Interviewer: The target is a MoaD/ThiS family protein from Litoribacter: MKIMAFGVIAEKLGQAELKIEQPQNISELRETLLNTYPQLASLKFTIALNKQVVSEDKAIGPDDEVALLPPFSGG

The starting nanobody, numbered sequentially along its chain, is: QVKLEESGGGLVQAGGSLRLSCAASERILSNSEMAWFRQAPGAEREFVAVISWSSGRAYYADSVKGRFTISRDNAKVTVYLQMNNLKREDTAVYFCAVFEFVRDGYTPSIIDYWGQGTQVTVSS

Structure prediction before any mutation:
């Protein structure tokens, strides 16, 4: 699964495109991301599933899109 | 709706240079990011470069670092890709993209806009 990272996330990682093993849900996605890219442990980030920010532990399929965003603040 | 128009593609010899442009039809949000992607025949679309609209900070795929430079002109609402020392593996259709990060209501979202693509062909 390819994932786009935006803003300070891409800045910290030095890359805007990440590759991970296909996760089954948001919890597994977070675990896999932190195992593959340990630098993320020091960052706050938000997950967008199919262009919508999610907080629930939703299932993820092979055709789903995932992006990492900086946390939204104000405005 | 933001519409994107790429230009500057064409046929170039290996080692040569091209400059791609992507003009947006209207102003974009200041927190937007503008990017170039490319797709070679039979391959998946791949990331090339991205620039923050507000800060001008840029990031590149490893395969193009040191050879390609992304830049923007806020007044013309245009992003550029300067491609130097072109190689045969750079042959692809290049797509411009804009990512707008929207907080409408309480569920933030991404709105993405894509151009139609411009062909770059690098001959040996």
């Amino acid at each position: 699964m390819k994932i786009m990272a935006f803003g300070v996330i891409a800045e910290k990682l030095g890359q805007a495109e990440l590759k991970i093993e296909q996760p089954q849900n948001i919890s597994e996605l977070r675990e896999t991301l932190l195992n593959t890219y340990p630098q993320l442990a020091s960052l706050k980030f938000t997950i967008a599933l199919n262009k919508q920010v999610v907080s629930e532990d939703k299932a993820i399929g092979p055709d789903d899109e995932v992006a990492l965003l900086p946390p939204f603040s104000g405005g | 709706q933001v519409k994107l128009e790429e230009s500057g593609g064409g046929l170039v010899q290996a080692g040569g240079s091209l400059r791609l442009s992507c003009a947006a039809s209207e102003r974009i949000l200041s927190n937007s990011e503008m990017a170039w992607f490319r797709q070679a025949p039979g391959a998946e679309r791949e990331f090339v470069a991205v620039i923050s609209w507000s800060s001008g900070r840029a990031y590149y795929a490893d395969s193009v670092k040191g050879r390609f430079t992304i830049s923007r002109d806020n007044a013309k609402v245009t992003v550029y890709l300067q491609m130097n020392n072109l190689k045969r593996e750079d042959t692809a259709v290049y797509f411009c993209a804009v990512f707008e990060f929207v907080r409408d209501g309480y569920t933030p979202s991404i709105i993405d806009y894509w151009g139609q693509g411009t062909q770059v062909t690098v001959s040996s």

Designer: Every structure and effect here is a computed prediction, plausible but never measured.

Interviewer: The first mutant has Y59K and D112W. Binder Y59 touches target A10 and hydrogen-bonds to E11, while binder D112 forms a salt bridge with target K51. What happens to binding?

Designer: Decline, predicted to be large, so the starting nanobody remains the working design. No reliable pose emerges. Losing the salt bridge may contribute, but neither mutation is isolated.

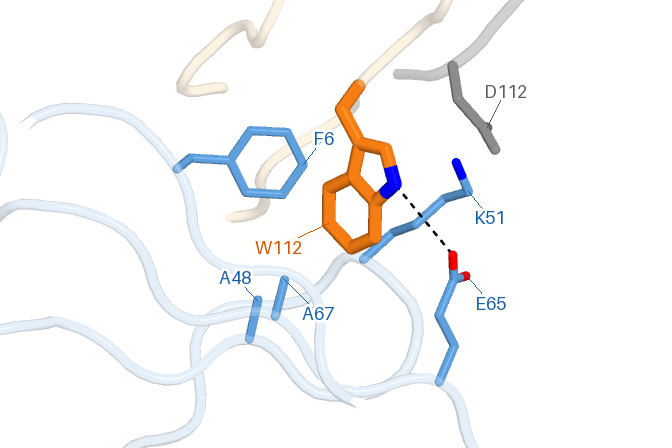
D112W near target K51 and E65, with the old side chain gray, the new one orange and target residues blue. Dashes in these pictures mark polar contacts in a single prediction; the text follows the consensus of the predictions, so the two can differ.

Interviewer: Next come E33W, R57N, Y59M and I110L. The original residues contact, respectively, target F6 and G7, E11, A10 and E11, and K51 and L69. Could the hold tighten?

Designer: No, a looser hold is predicted. The binder's placement is uncertain, so contacts cannot identify the cause.

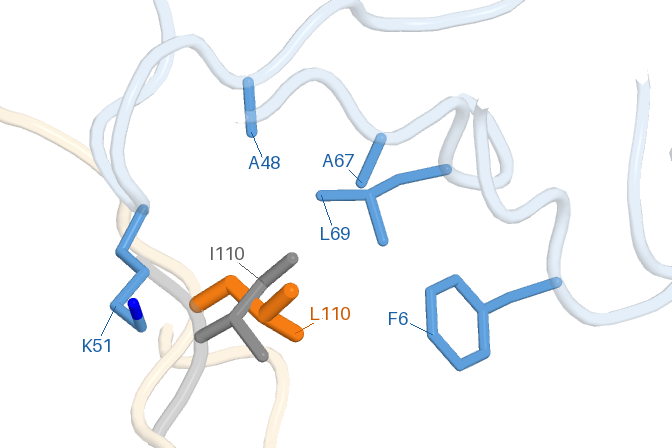
I110L near target K51 and L69.

Interviewer: Take Y59F, P108K, I110L and D112L. Binder P108 rests against target V53 and F72, and the others meet target A10, E11, K51 and L69. Which binds more strongly, mutant or working design?

Designer: The working design, by a wide predicted margin. There is no dependable pose, though leucine cannot replace the charge that binder D112 offers target K51.

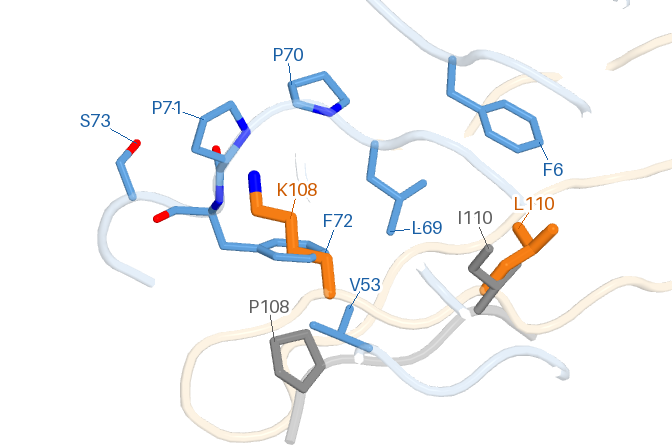
I110L and P108K, overlaid on the earlier pose, near target V53, L69 and F72.

Interviewer: In the binder's CDR3 loop, T107 grazes target Q52 and V53, and S109 lies against Q52. What is the consequence of T107V with S109H?

Designer: A predicted improvement, and this becomes the working design. The valine brushes target V53 and the histidine still meets Q52, so the contacts leave the gain unexplained.

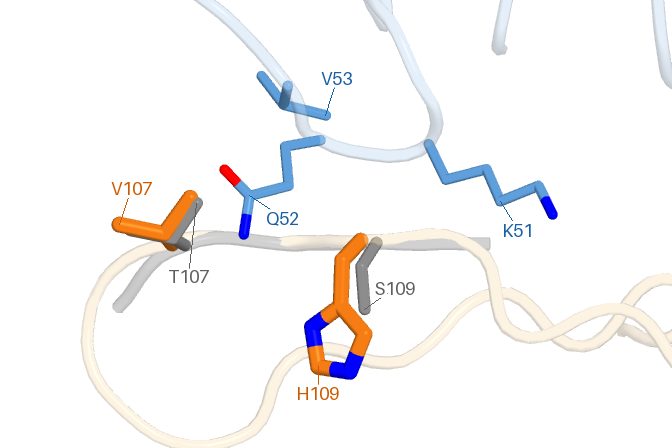
S109H and T107V near target Q52 and V53.

Interviewer: Binder Y59, in CDR2, now lies against target A10, E11 and G14. Could Y59L give a tighter hold?

Designer: Yes, a much tighter one is predicted, and it is kept. Leucine leaves target E11, retains A10 and G14, and reaches Q15 and A16. A smaller hydrophobic side chain probably fits better where this helix gives way to a loop.

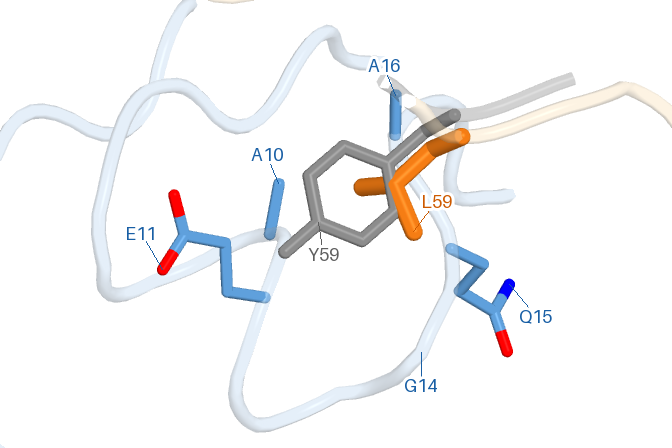
Y59L near target A10, G14, Q15 and A16.

Interviewer: Binder H109 sits against target Q52. How does the reversion H109S rank against the working design?

Designer: Their predicted binding looks equivalent, and H109 stays. Serine also touches target Q52, suggesting that the ring adds little and T107V supplies the earlier gain.

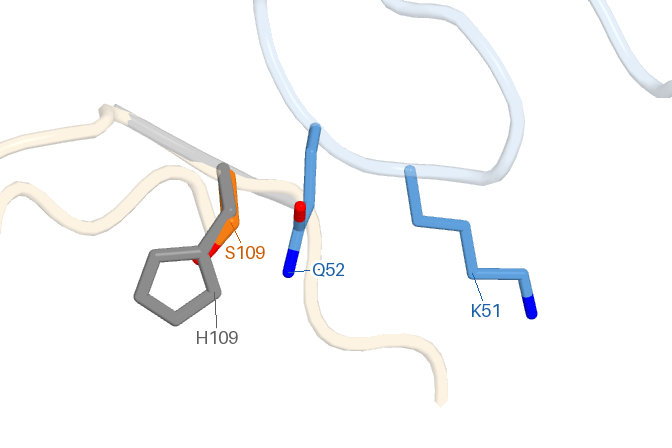
H109S near target K51 and Q52.

Interviewer: Binder F101 nestles against target F6, L69 and F72, and binder H109 against target Q52. What do F101V and H109L together do to binding?

Designer: They bring a steep predicted decline, with no trustworthy pose. Valine may be too small for that hydrophobic patch, although this pair cannot separate the two effects.

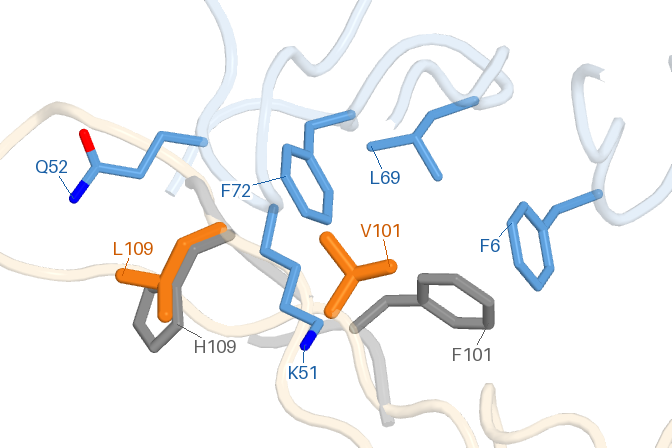
F101V and H109L near target F6, Q52, L69 and F72.

Interviewer: Binder V102 just brushes target F72, and binder V107 skims target Q52 and V53. Could V102T with V107F strengthen the grip?

Designer: No, it is expected to loosen. Neither new residue keeps a steady contact, so those light touches may matter, or the loop's shape may suffer.

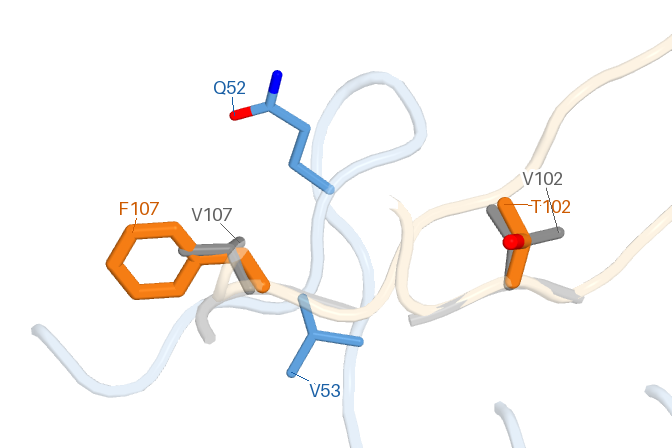
V107F and V102T with target Q52 and V53.

Interviewer: In CDR1, binder E33 leans on target F6 and hydrogen-bonds to the backbone of G7. Which is stronger, E33H or the working design?

Designer: The working design is predicted to bind far more strongly. Histidine still touches target F6 but loses the hydrogen bond. A carboxylate is a good partner for a backbone NH, which probably explains the preference.

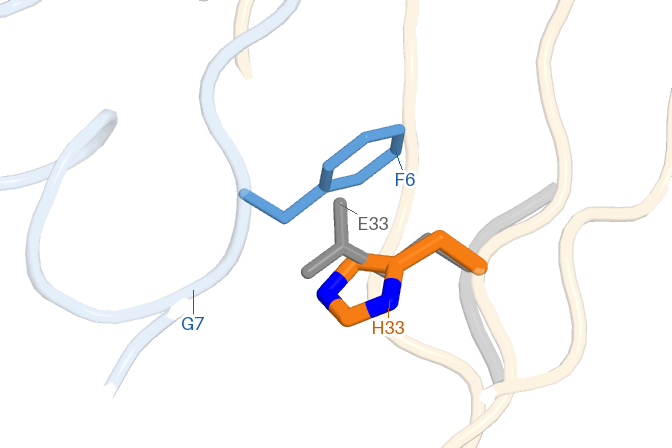
E33H near target F6 and G7.

Interviewer: Binder P108 touches target V53 and F72, with a backbone hydrogen bond to V53, and binder D112 pairs with target K51. What is your word for P108Y with D112S?

Designer: Decline, in the prediction. Tyrosine keeps proline's contacts, adding target L69 and a hydrogen bond to the P70 backbone. Serine makes only a hydrogen bond to target K51. The lost salt bridge may outweigh the added contacts.

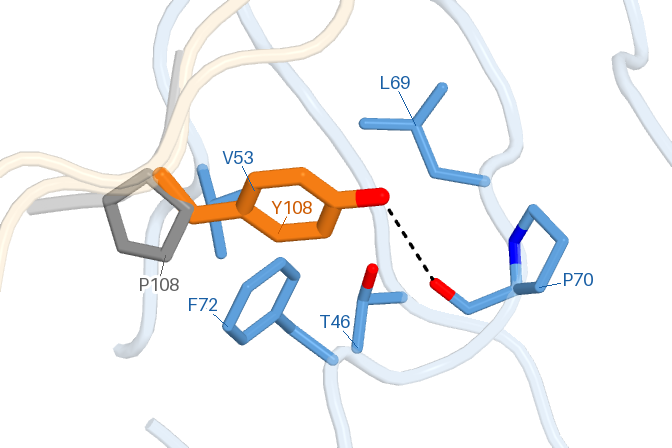
P108Y near target V53, L69, P70 and F72.

Interviewer: Consider R57Y, V102I, P108G and I110L. Binder R57 forms a salt bridge with target E11, while the other three collectively touch target K51, V53, L69 and F72. Could this mutant hold tighter?

Designer: No, its modelled hold is far looser. Tyrosine meets target E11 without the charge pairing, and isoleucine still only grazes F72. Glycine keeps just its backbone bond, and leucine trades target L69 for F6. Binder F47 also loses target E17. Several losses probably add up.

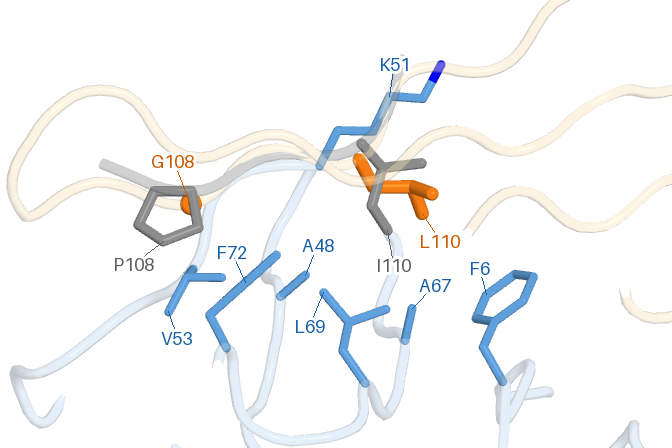
I110L and P108G near target F6, K51, V53 and L69.

Interviewer: F101V alone replaces the ring lying against target F6, L69 and F72. How does it rank?

Designer: Far below the working design in predicted binding. Valine retains target L69 and F72 but no longer reaches F6, suggesting that the contact between aromatic rings matters.

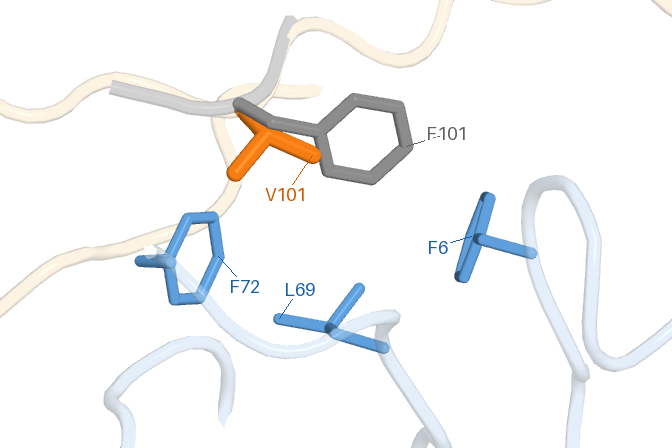
F101V near target F6, L69 and F72.

Interviewer: D112F alone replaces the aspartate paired with target K51. What is the binding consequence?

Designer: A large predicted decline, with no settled pose. A bulky, uncharged ring cannot form the salt bridge, and every other mutant lacking D112 so far also fares worse. That points to a need for negative charge.

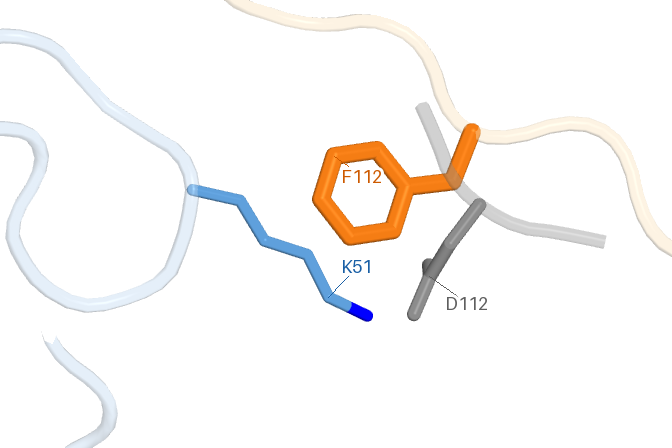
D112F near target K51.

Interviewer: Now take S32A, E100Q, Y106G and P108R. Of these binder residues, only P108 steadily touches the target, at V53 and F72. Could the hold tighten?

Designer: Yes, a tighter hold is predicted, and all four join the working design. Arginine keeps proline's contacts, including the backbone bond to target V53, while the others still make no steady contact. The contacts do not explain the gain, and no single mutation can take credit.

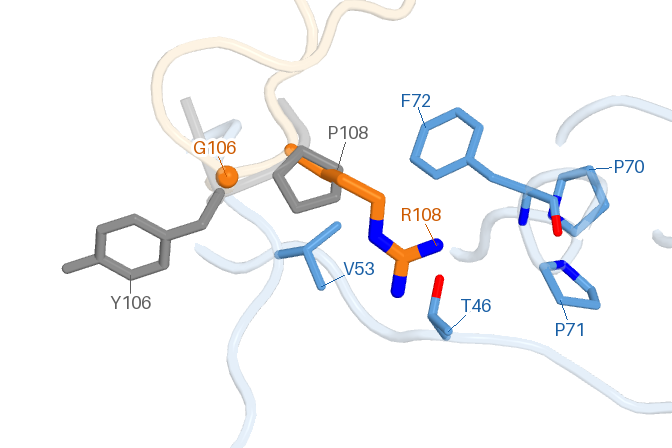
P108R and Y106G with target V53, P70 and F72.

Interviewer: Consider E33Y, L59V, F101W and R108F. The current residues meet, respectively, target F6 and G7, A10 and G14, F6 and L69, and V53 and F72. Which binds more strongly, mutant or working design?

Designer: The prediction heavily favors the working design. The mutant cannot be placed reliably. Larger rings might crowd target F6, and the glutamate that bonds to G7 is gone.

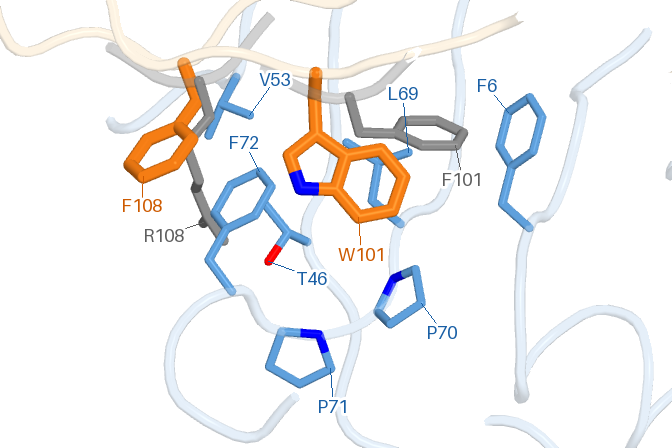
R108F and F101W near target F6, V53, L69 and F72.

Interviewer: Binder F101 touches target F6 and L69, binder V107 meets target Q52, and binder I110 lies against target A48, L69 and K51, the partner of binder D112. What follows from F101Y, V107Y, I110K and D112Y?

Designer: A sharp predicted decline, without a credible pose. Adding a positive charge beside target K51 while removing its acidic partner is a plausible cause.

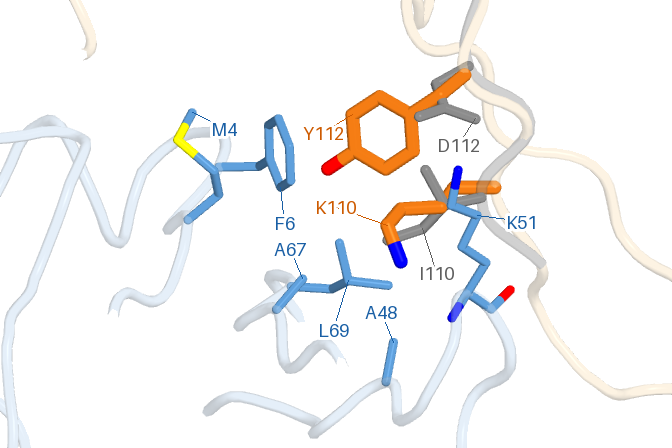
I110K and D112Y, overlaid on the earlier pose, near target A48, K51 and L69.

Interviewer: Which design comes out best overall?

Designer: The one carrying S32A, Y59L, E100Q, Y106G, T107V, P108R and S109H. Its interface is confidently modelled, and it is predicted to bind far better than the start: QVKLEESGGGLVQAGGSLRLSCAASERILSNAEMAWFRQAPGAEREFVAVISWSSGRALYADSVKGRFTISRDNAKVTVYLQMNNLKREDTAVYFCAVFQFVRDGGVRHIIDYWGQGTQVTVSS

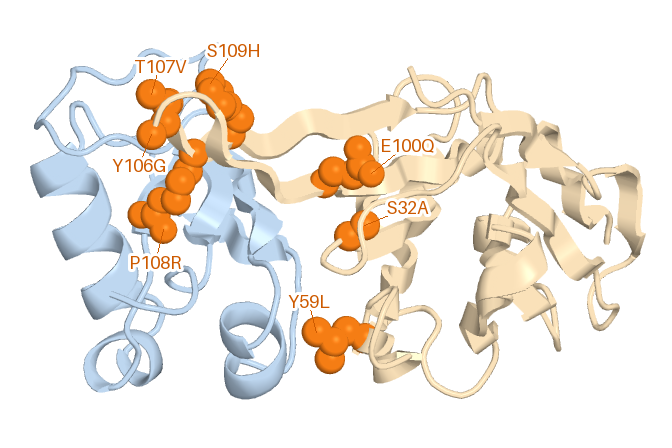
The whole final complex, with the target pale blue, the binder pale orange and side chains that differ from the start as orange spheres.

Interviewer: What does this target want from a binder?

Designer: Single mutations give the clearest guidance. The predictions favor glutamate at binder position 33 for the target's G7 backbone, leucine at 59 against target A10 and G14, phenylalanine at 101 against target F6 and L69, and aspartate at 112 opposite target K51.

With less direct evidence, they favor binder R57 opposite target E11, a compact valine at 107, and isoleucine at 110 against target A48 and L69. Binder positions 108 and 110 also make backbone bonds to target V53 and K51. Proline or arginine suits 108, and serine or histidine suits 109. Binder F37, E44, F47 and F99 contact the target too, but their alternatives are untested.

The predictions argue against removing the acids at 33 and 112, shrinking the ring at 101, or loading the interface with new aromatic bulk, even where that adds contacts.